Engineer: The target is an ankyrin repeat domain-containing protein from Bacteroidales: MRKEQPLIQYDIKVLLALVKSLQGDKVFFKFLAENGYLELAAWSNCVRGDIEALKWLFNNEYPTLAVLSNAIDGEKHAVRWIEHTKDEFLIHFAAACRGDQKSFMWFKAKELQVFIYMITEIREVLKVQVKDSIFWYRWKW

The starting antibody Fv, numbered sequentially along each chain: VH: EVKLQESGPSLVKPSQTLSLTCSVTGDPSKASPWSWIRQFPGNRLEYMGFVGLGNFAEYNPSLKSRISITRDTSKNQYYLDLNSVTTEDTAVYYCANTFGDYWGQGTTVTVSS VL: DIELTQSPATLSVTPGNSVSISCRASQSVVRIGGTSMLFWYQQKSHESPRLLIKYATTLESGIPSRFSGSGSGTDFTLSINSVETEDLAVYFCQQRRNGIYTFGGGTKLEIK

The predicted pose of the binder on its target:
Amino acid sequence: MRKEQPLIQYDIKVLLALVKSLQGDKVFFKFLAENGYLELAAWSNCVRGDIEALKWLFNNEYPTLAVLSNAIDGEKHAVRWIEHTKDEFLIHFAAACRGDQKSFMWFKAKELQVFIYMITEIREVLKVQVKDSIFWYRWKW
Amino acid sequence: EVKLQESGPSLVKPSQTLSLTCSVTGDPSKASPWSWIRQFPGNRLEYMGFVGLGNFAEYNPSLKSRISITRDTSKNQYYLDLNSVTTEDTAVYYCANTFGDYWGQGTTVTVSS
Amino acid sequence: DIELTQSPATLSVTPGNSVSISCRASQSVVRIGGTSMLFWYQQKSHESPRLLIKYATTLESGIPSRFSGSGSGTDFTLSINSVETEDLAVYFCQQRRNGIYTFGGGTKLEIK
């Protein structure tokens, strides 16, 4: 049985690559996909609106990442599930991505800088409705 | 190959609890949410609810506190309990994954004296 | 929360002609990235529903190309070009945007 690794526990270099993938950088997307972090590559696509990546995450034993992406999108069940976990990181991460200032300040107070970068990039994705598919790297799932 | 089988009684008396089981084999994911859906005479479909990660479920408000949906991950089985049934609960009951690619054959449940 | 209204409730058609079925959502079913979380199902007599169209416009694998979906946001259409006798069925739309998923009331397609 494979256990899903919590997002906060990935190595810092991997998390920085994830920030770049969330920005749309295909080089870092490919780095994640080809170096044993396909779940993070899929998650970055999922956050950016790739529904097939969401299905892939569920089908490949990464349900927490899948639910987290839905909670970032404001899906009611996912938000309630995240709150039900009582995991302070997940609760504050999802809320900060949706614009909750108290949750953003939680990350600042904890000096979790890489997640501040990540939240900032996700906020940009949520503000911008992508009308031109050239910003999206389409992975075959 | 994913296979779904609903099982349970075909006849239930009013005021009793309807209990159904969905057994899933061949599913590559044991973490995907699974749903119960029923179809009334006259074809209307009603999404009853689903159970997701950690046995965390969501229910159609119209069923209020009468419904419970749970899972046993070790057996890959999903359960529906519907309390205090009436003749209005007569329907075909389906289990399905939330992506809609896999549906059971359905089981007809009649609520009658 | 999101209600789906299908029209018409019943259609009668001669084989070879084309039909369209409408589904209107009470609020937007669009997810981030622009994908409409609207799905179409076909249900033949004594069978479970079969997925036809996902994400409003994408044909599910194995579904004949005479089926197509269009629309975004709140207004959606299922089209069947050159209807065949095996298309006799009830057709449902479904939304999966938020909360408890909901279905349209169904459209019964009858073959003359």

Analyst: Structures and effects here all come from computer prediction, with nothing measured in a lab.

Engineer: What happens with light G33L in CDR-L1 and light N98Y in CDR-L3?

Analyst: They are predicted to weaken binding greatly. Gly33 grazes target Arg48 and Gly49, and Asn98 hydrogen-bonds to the target's Lys76 backbone. Larger side chains may not fit, but no reliable complex emerges to check.

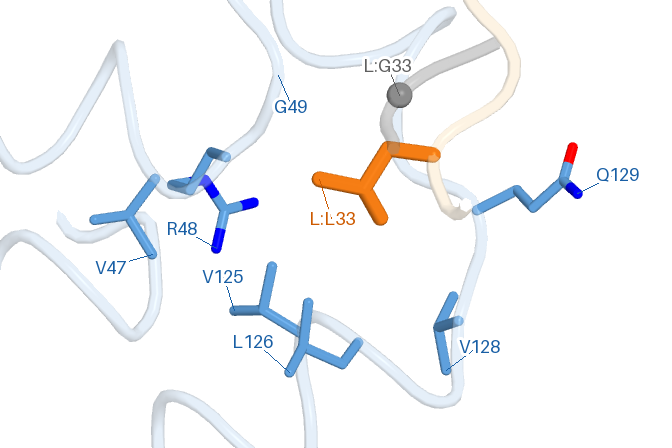
Light G33L near target Arg48 and Gly49, with old side chains gray, new ones orange and target residues blue. The close-ups each come from a single predicted structure, whose polar contacts are dashed; the text goes by what most predictions agree on, which may be fewer bonds.

Engineer: And heavy F56S in CDR-H2 with heavy D101E in CDR-H3?

Analyst: The modelled interface deteriorates sharply, leaving the placement uncertain. Serine cannot cover target His77, Arg80, Trp81 and His84 as Phe56 does, and glutamate's length may disturb Asp101's salt bridge to target Lys55.

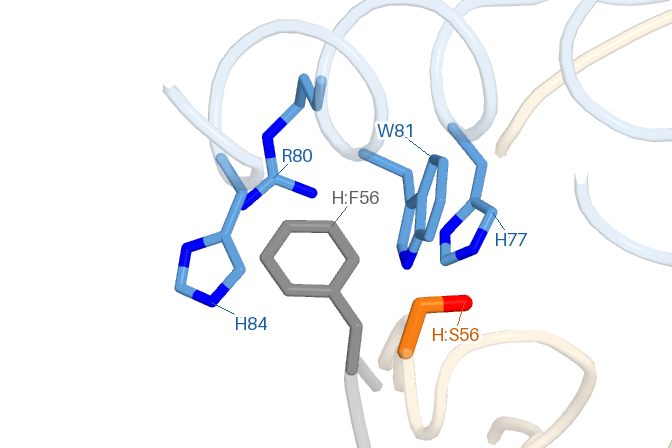
Heavy F56S overlaid on the earlier pose, beside target Arg80 and Trp81.

Engineer: How about heavy E58L with light R97N?

Analyst: Predicted binding is far weaker, with no dependable pose. Both remove charges that form salt bridges: Glu58 with target Arg80, and Arg97 with target Asp73.

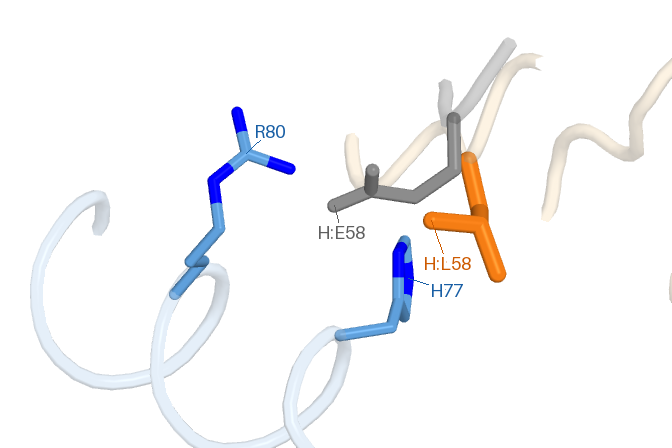
Heavy E58L overlaid on the earlier pose, beside target His77 and Arg80.

Engineer: What about heavy L53P and heavy T98Q?

Analyst: The modelled interface improves, making this the running best. Proline keeps leucine's packing on target Pro63 and Trp81 and its backbone hydrogen bond, perhaps while stiffening CDR-H2. Neither residue at 98 makes steady contact. Light Arg31 trades its salt bridge with target Asp73 for a hydrogen bond to the Gly49 backbone.

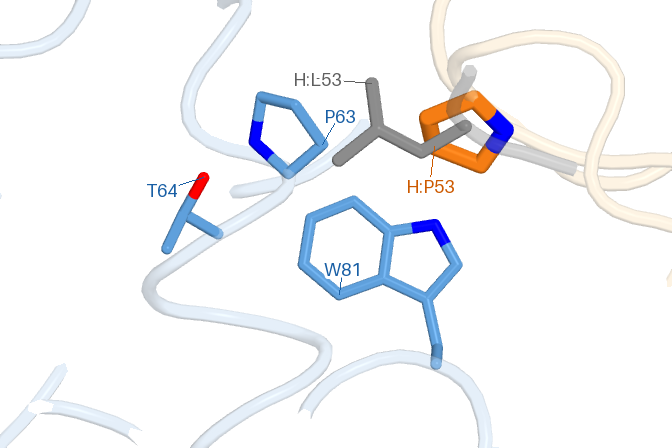
Heavy L53P beside target Pro63 and Trp81.

Engineer: From there, heavy F99W with light R97E?

Analyst: That is predicted to weaken binding severely, and no convincing complex forms. Tryptophan may be too bulky where Phe99 rests on target Lys55, and glutamate could repel target Asp73, Arg97's partner.

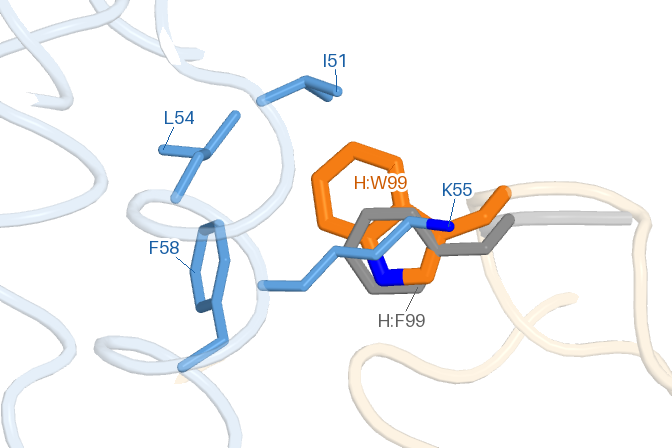
Heavy F99W near target Lys55 and Phe58.

Engineer: And heavy F50L with heavy E58D, both in CDR-H2?

Analyst: These are predicted to strengthen binding and join the running best. Leucine still packs against target His77. Aspartate keeps the salt bridge to target Arg80 but loses glutamate's hydrogen bond to His77. Smaller residues may fit better, though the contacts don't explain the gain.

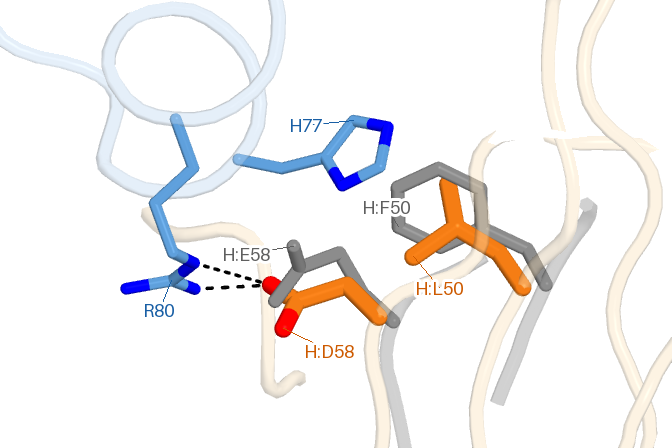
Heavy F50L and E58D beside target His77 and Arg80.

Engineer: What do heavy F99S and light G34Q do?

Analyst: The modelled interface deteriorates badly, with no trustworthy pose. Serine offers little to replace Phe99's ring against target Lys55. Gly34 has no steady contact, so any effect there could involve loop shape.

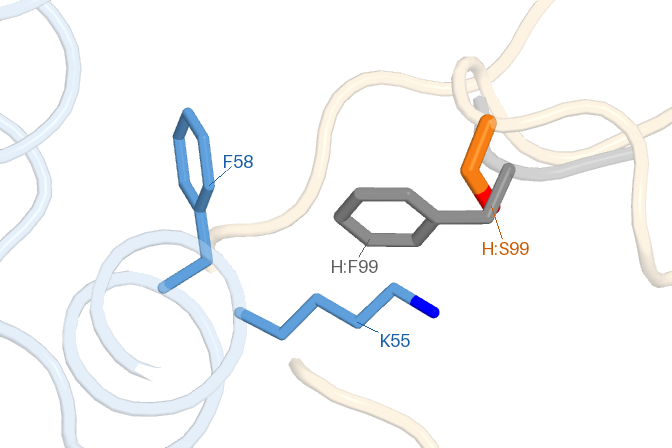
Heavy F99S near target Lys55 and Phe58.

Engineer: Suppose heavy F56L comes with heavy F99L?

Analyst: Predicted binding weakens drastically, and the docking is unresolved. Leucine is hydrophobic but lacks the flat face these rings present to target Trp81 and Lys55, respectively, so shape may matter.

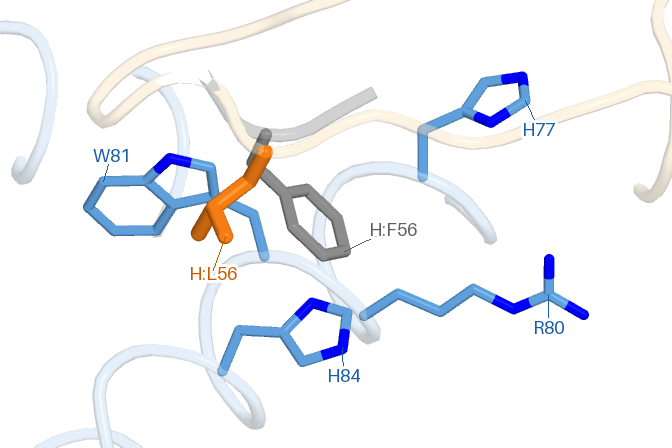
Heavy F56L beside target Arg80, Trp81 and His84.

Engineer: And heavy F99I with light G33R?

Analyst: The modelled interface is far poorer, again without a reliable placement. Branched isoleucine replaces the ring on target Lys55, while arginine brings bulk and like charge near target Arg48. Either could be responsible.

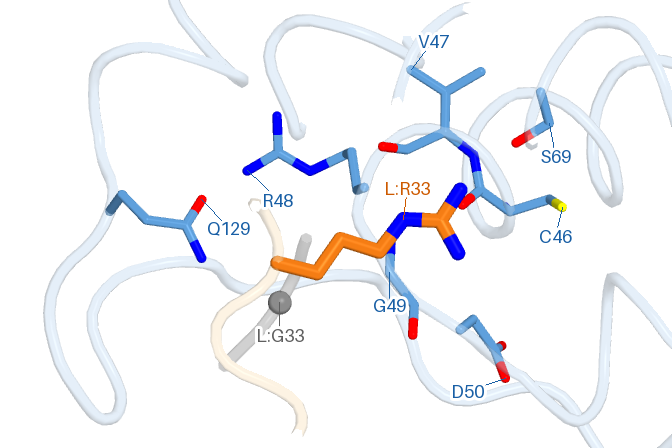
Light G33R overlaid on the earlier pose, near target Arg48 and Gly49.

Engineer: What about heavy F56I with heavy F99Y?

Analyst: They are predicted to weaken binding greatly, leaving no credible pose. Tyrosine keeps a ring to offer target Lys55 but adds a hydroxyl, and losing Phe56's ring beside target Trp81 might alone explain the result.

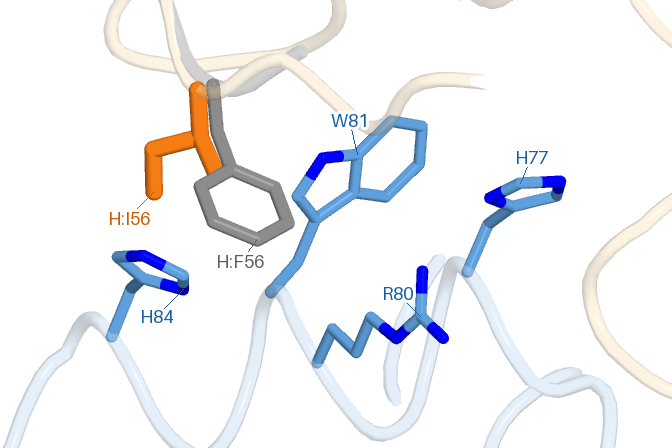
Heavy F56I beside target Arg80, Trp81 and His84.

Engineer: How do light Y55N, in CDR-L2, and light G99S fare?

Analyst: The modelled interface deteriorates. Asparagine only brushes target Ile51, where tyrosine packs. Ser99 gains a backbone hydrogen bond to target Glu75, and salt bridges return elsewhere, but these apparently don't compensate.

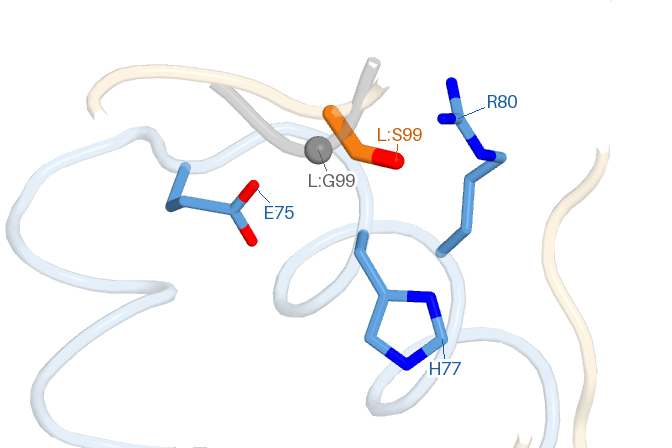
Light G99S near target Glu75 and His77.

Engineer: And light I32T with light Y55H?

Analyst: Predicted binding weakens. Histidine still packs on target Ile51. Threonine adds a hydrogen bond to target Asp73 and leans on Leu126 instead of Gln129. However, light Arg31 and Arg97 lose hydrogen bonds to the target backbone, which may outweigh that.

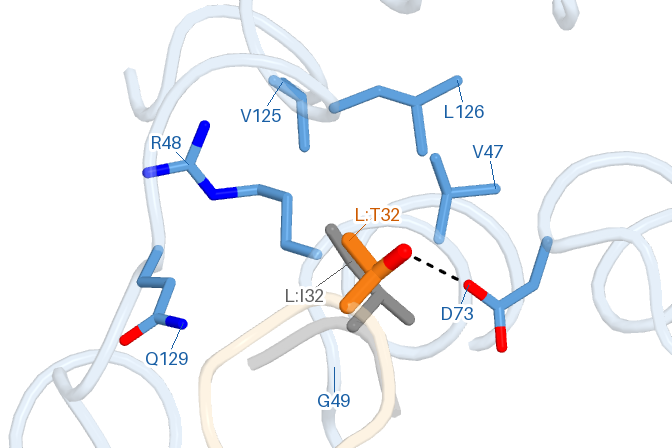
Light I32T near target Asp73, Leu126 and Gln129.

Engineer: What about heavy P33T, in CDR-H1, with heavy Q98E?

Analyst: The modelled interface deteriorates steeply, and no firm pose remains. In the running best, Pro33 and Gln98 both lie against target Phe58, a hydrophobic ring that probably suits neither added polarity nor charge.

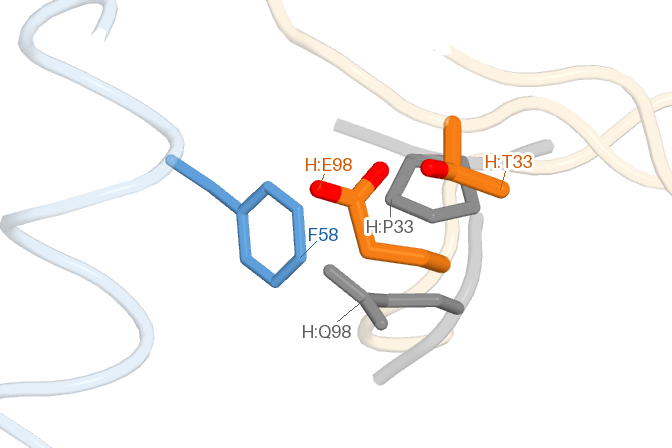
Heavy P33T and Q98E beside target Phe58.

Engineer: And heavy G52F with heavy G54D in CDR-H2?

Analyst: The pair is predicted to strengthen binding and enters the running best. Neither glycine has a steady contact. Phe52 now packs against target Val67, His77 and Trp81, while Asp54 hydrogen-bonds to Trp81 and His84, so they seem to fill unused space. Heavy Pro53 loses its contacts, and light Tyr101 reaches target Glu75.

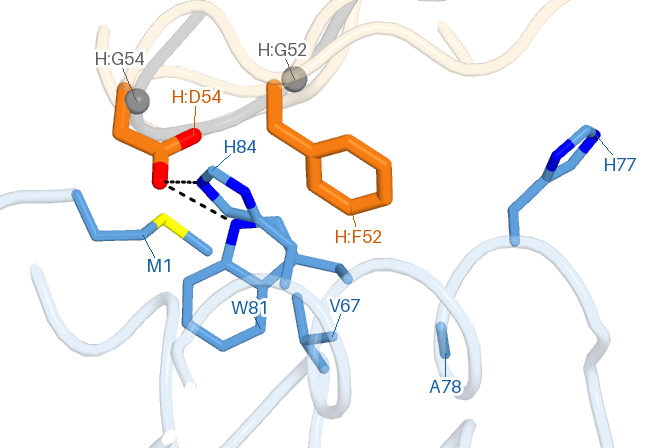
Heavy G52F and G54D beside target Val67, His77, Trp81 and His84.

Engineer: How about heavy L50Y with light N98W?

Analyst: Predicted binding becomes much weaker. Tyrosine still packs on target His77, but tryptophan loses Asn98's hydrogen bonds to the target's Gly74 and Lys76 backbone, and light Tyr101 releases target Glu75. Those polar losses are a plausible cause.

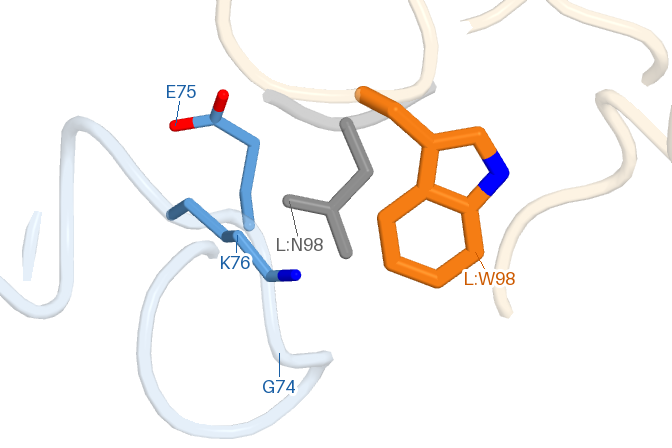
Light N98W near target Gly74, Glu75 and Lys76.

Engineer: And light I32V with light G34N?

Analyst: The modelled interface is essentially unchanged, so the running best stays. Valine keeps the backbone hydrogen bond to target Asp73 and the packing on Leu126, giving up Val125. Asparagine only skims target Gln129 and Val130.

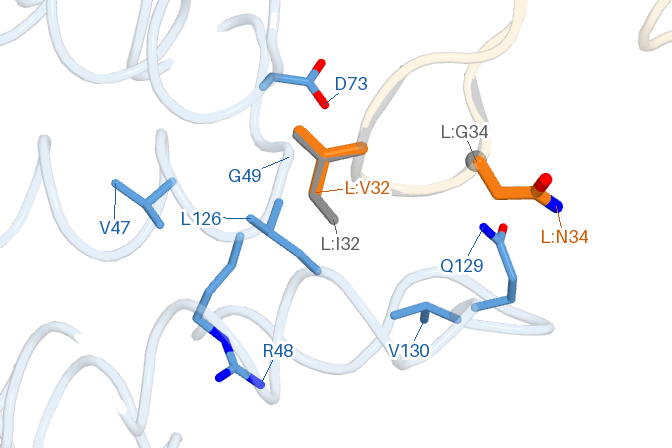
Light I32V and G34N near target Asp73, Leu126 and Val130.

Engineer: What about heavy P53L with light G34S?

Analyst: They are predicted to weaken binding greatly. Neither position has a firm contact before or after, so the effect may come through loop shape. In CDR-L1, light Arg31 loses its hydrogen bond to target Gly49, Ile32 leaves target Val125, and Thr35 leaves target Ile51.

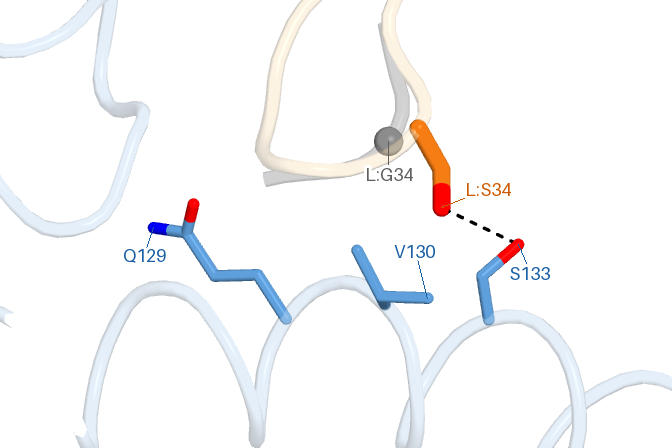
Light G34S near target Gln129 and Val130.

Engineer: Which design is best overall?

Analyst: The one carrying heavy F50L, G52F, L53P, G54D, E58D and T98Q, with the light chain unchanged. Its interface is confidently modelled, and it is predicted to bind far more strongly than the start.

Its sequence is: VH: EVKLQESGPSLVKPSQTLSLTCSVTGDPSKASPWSWIRQFPGNRLEYMGLVFPDNFADYNPSLKSRISITRDTSKNQYYLDLNSVTTEDTAVYYCANQFGDYWGQGTTVTVSS VL: DIELTQSPATLSVTPGNSVSISCRASQSVVRIGGTSMLFWYQQKSHESPRLLIKYATTLESGIPSRFSGSGSGTDFTLSINSVETEDLAVYFCQQRRNGIYTFGGGTKLEIK

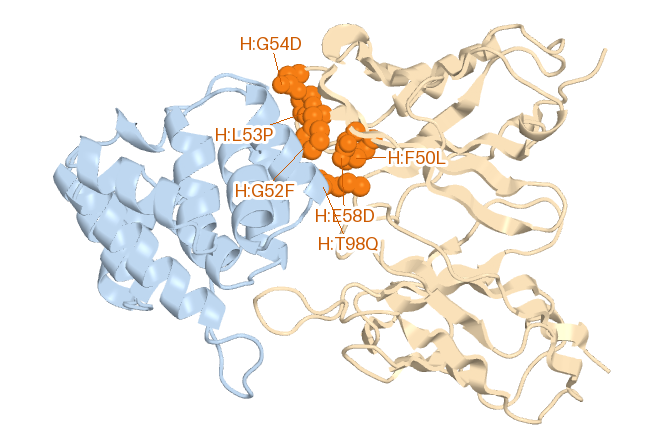
The final complex, with the target pale blue, the binder pale orange and changed side chains as orange spheres.

Engineer: So what does this target want from a binder?

Analyst: Mutations come in pairs, so individual roles are inferred. The predictions favor heavy Phe52 and Phe56 rings around target Trp81, with heavy Asp54 hydrogen-bonding alongside, Leu50 on target His77 and Pro53 in the loop. They favor complementary charges: heavy Asp58 for target Arg80, and light Arg97 for target Asp73.

Heavy Phe99 suits target Lys55, and heavy Pro33 and Gln98 suit target Phe58. In the light chain, Tyr55 covers target Ile51, position 32 takes isoleucine or valine, and Asn98 supplies hydrogen bonds to the target backbone.

Designs fare worse in the predictions when they replace heavy Phe56 or Phe99, remove or reverse those paired charges, or add bulk at light 33 or 98.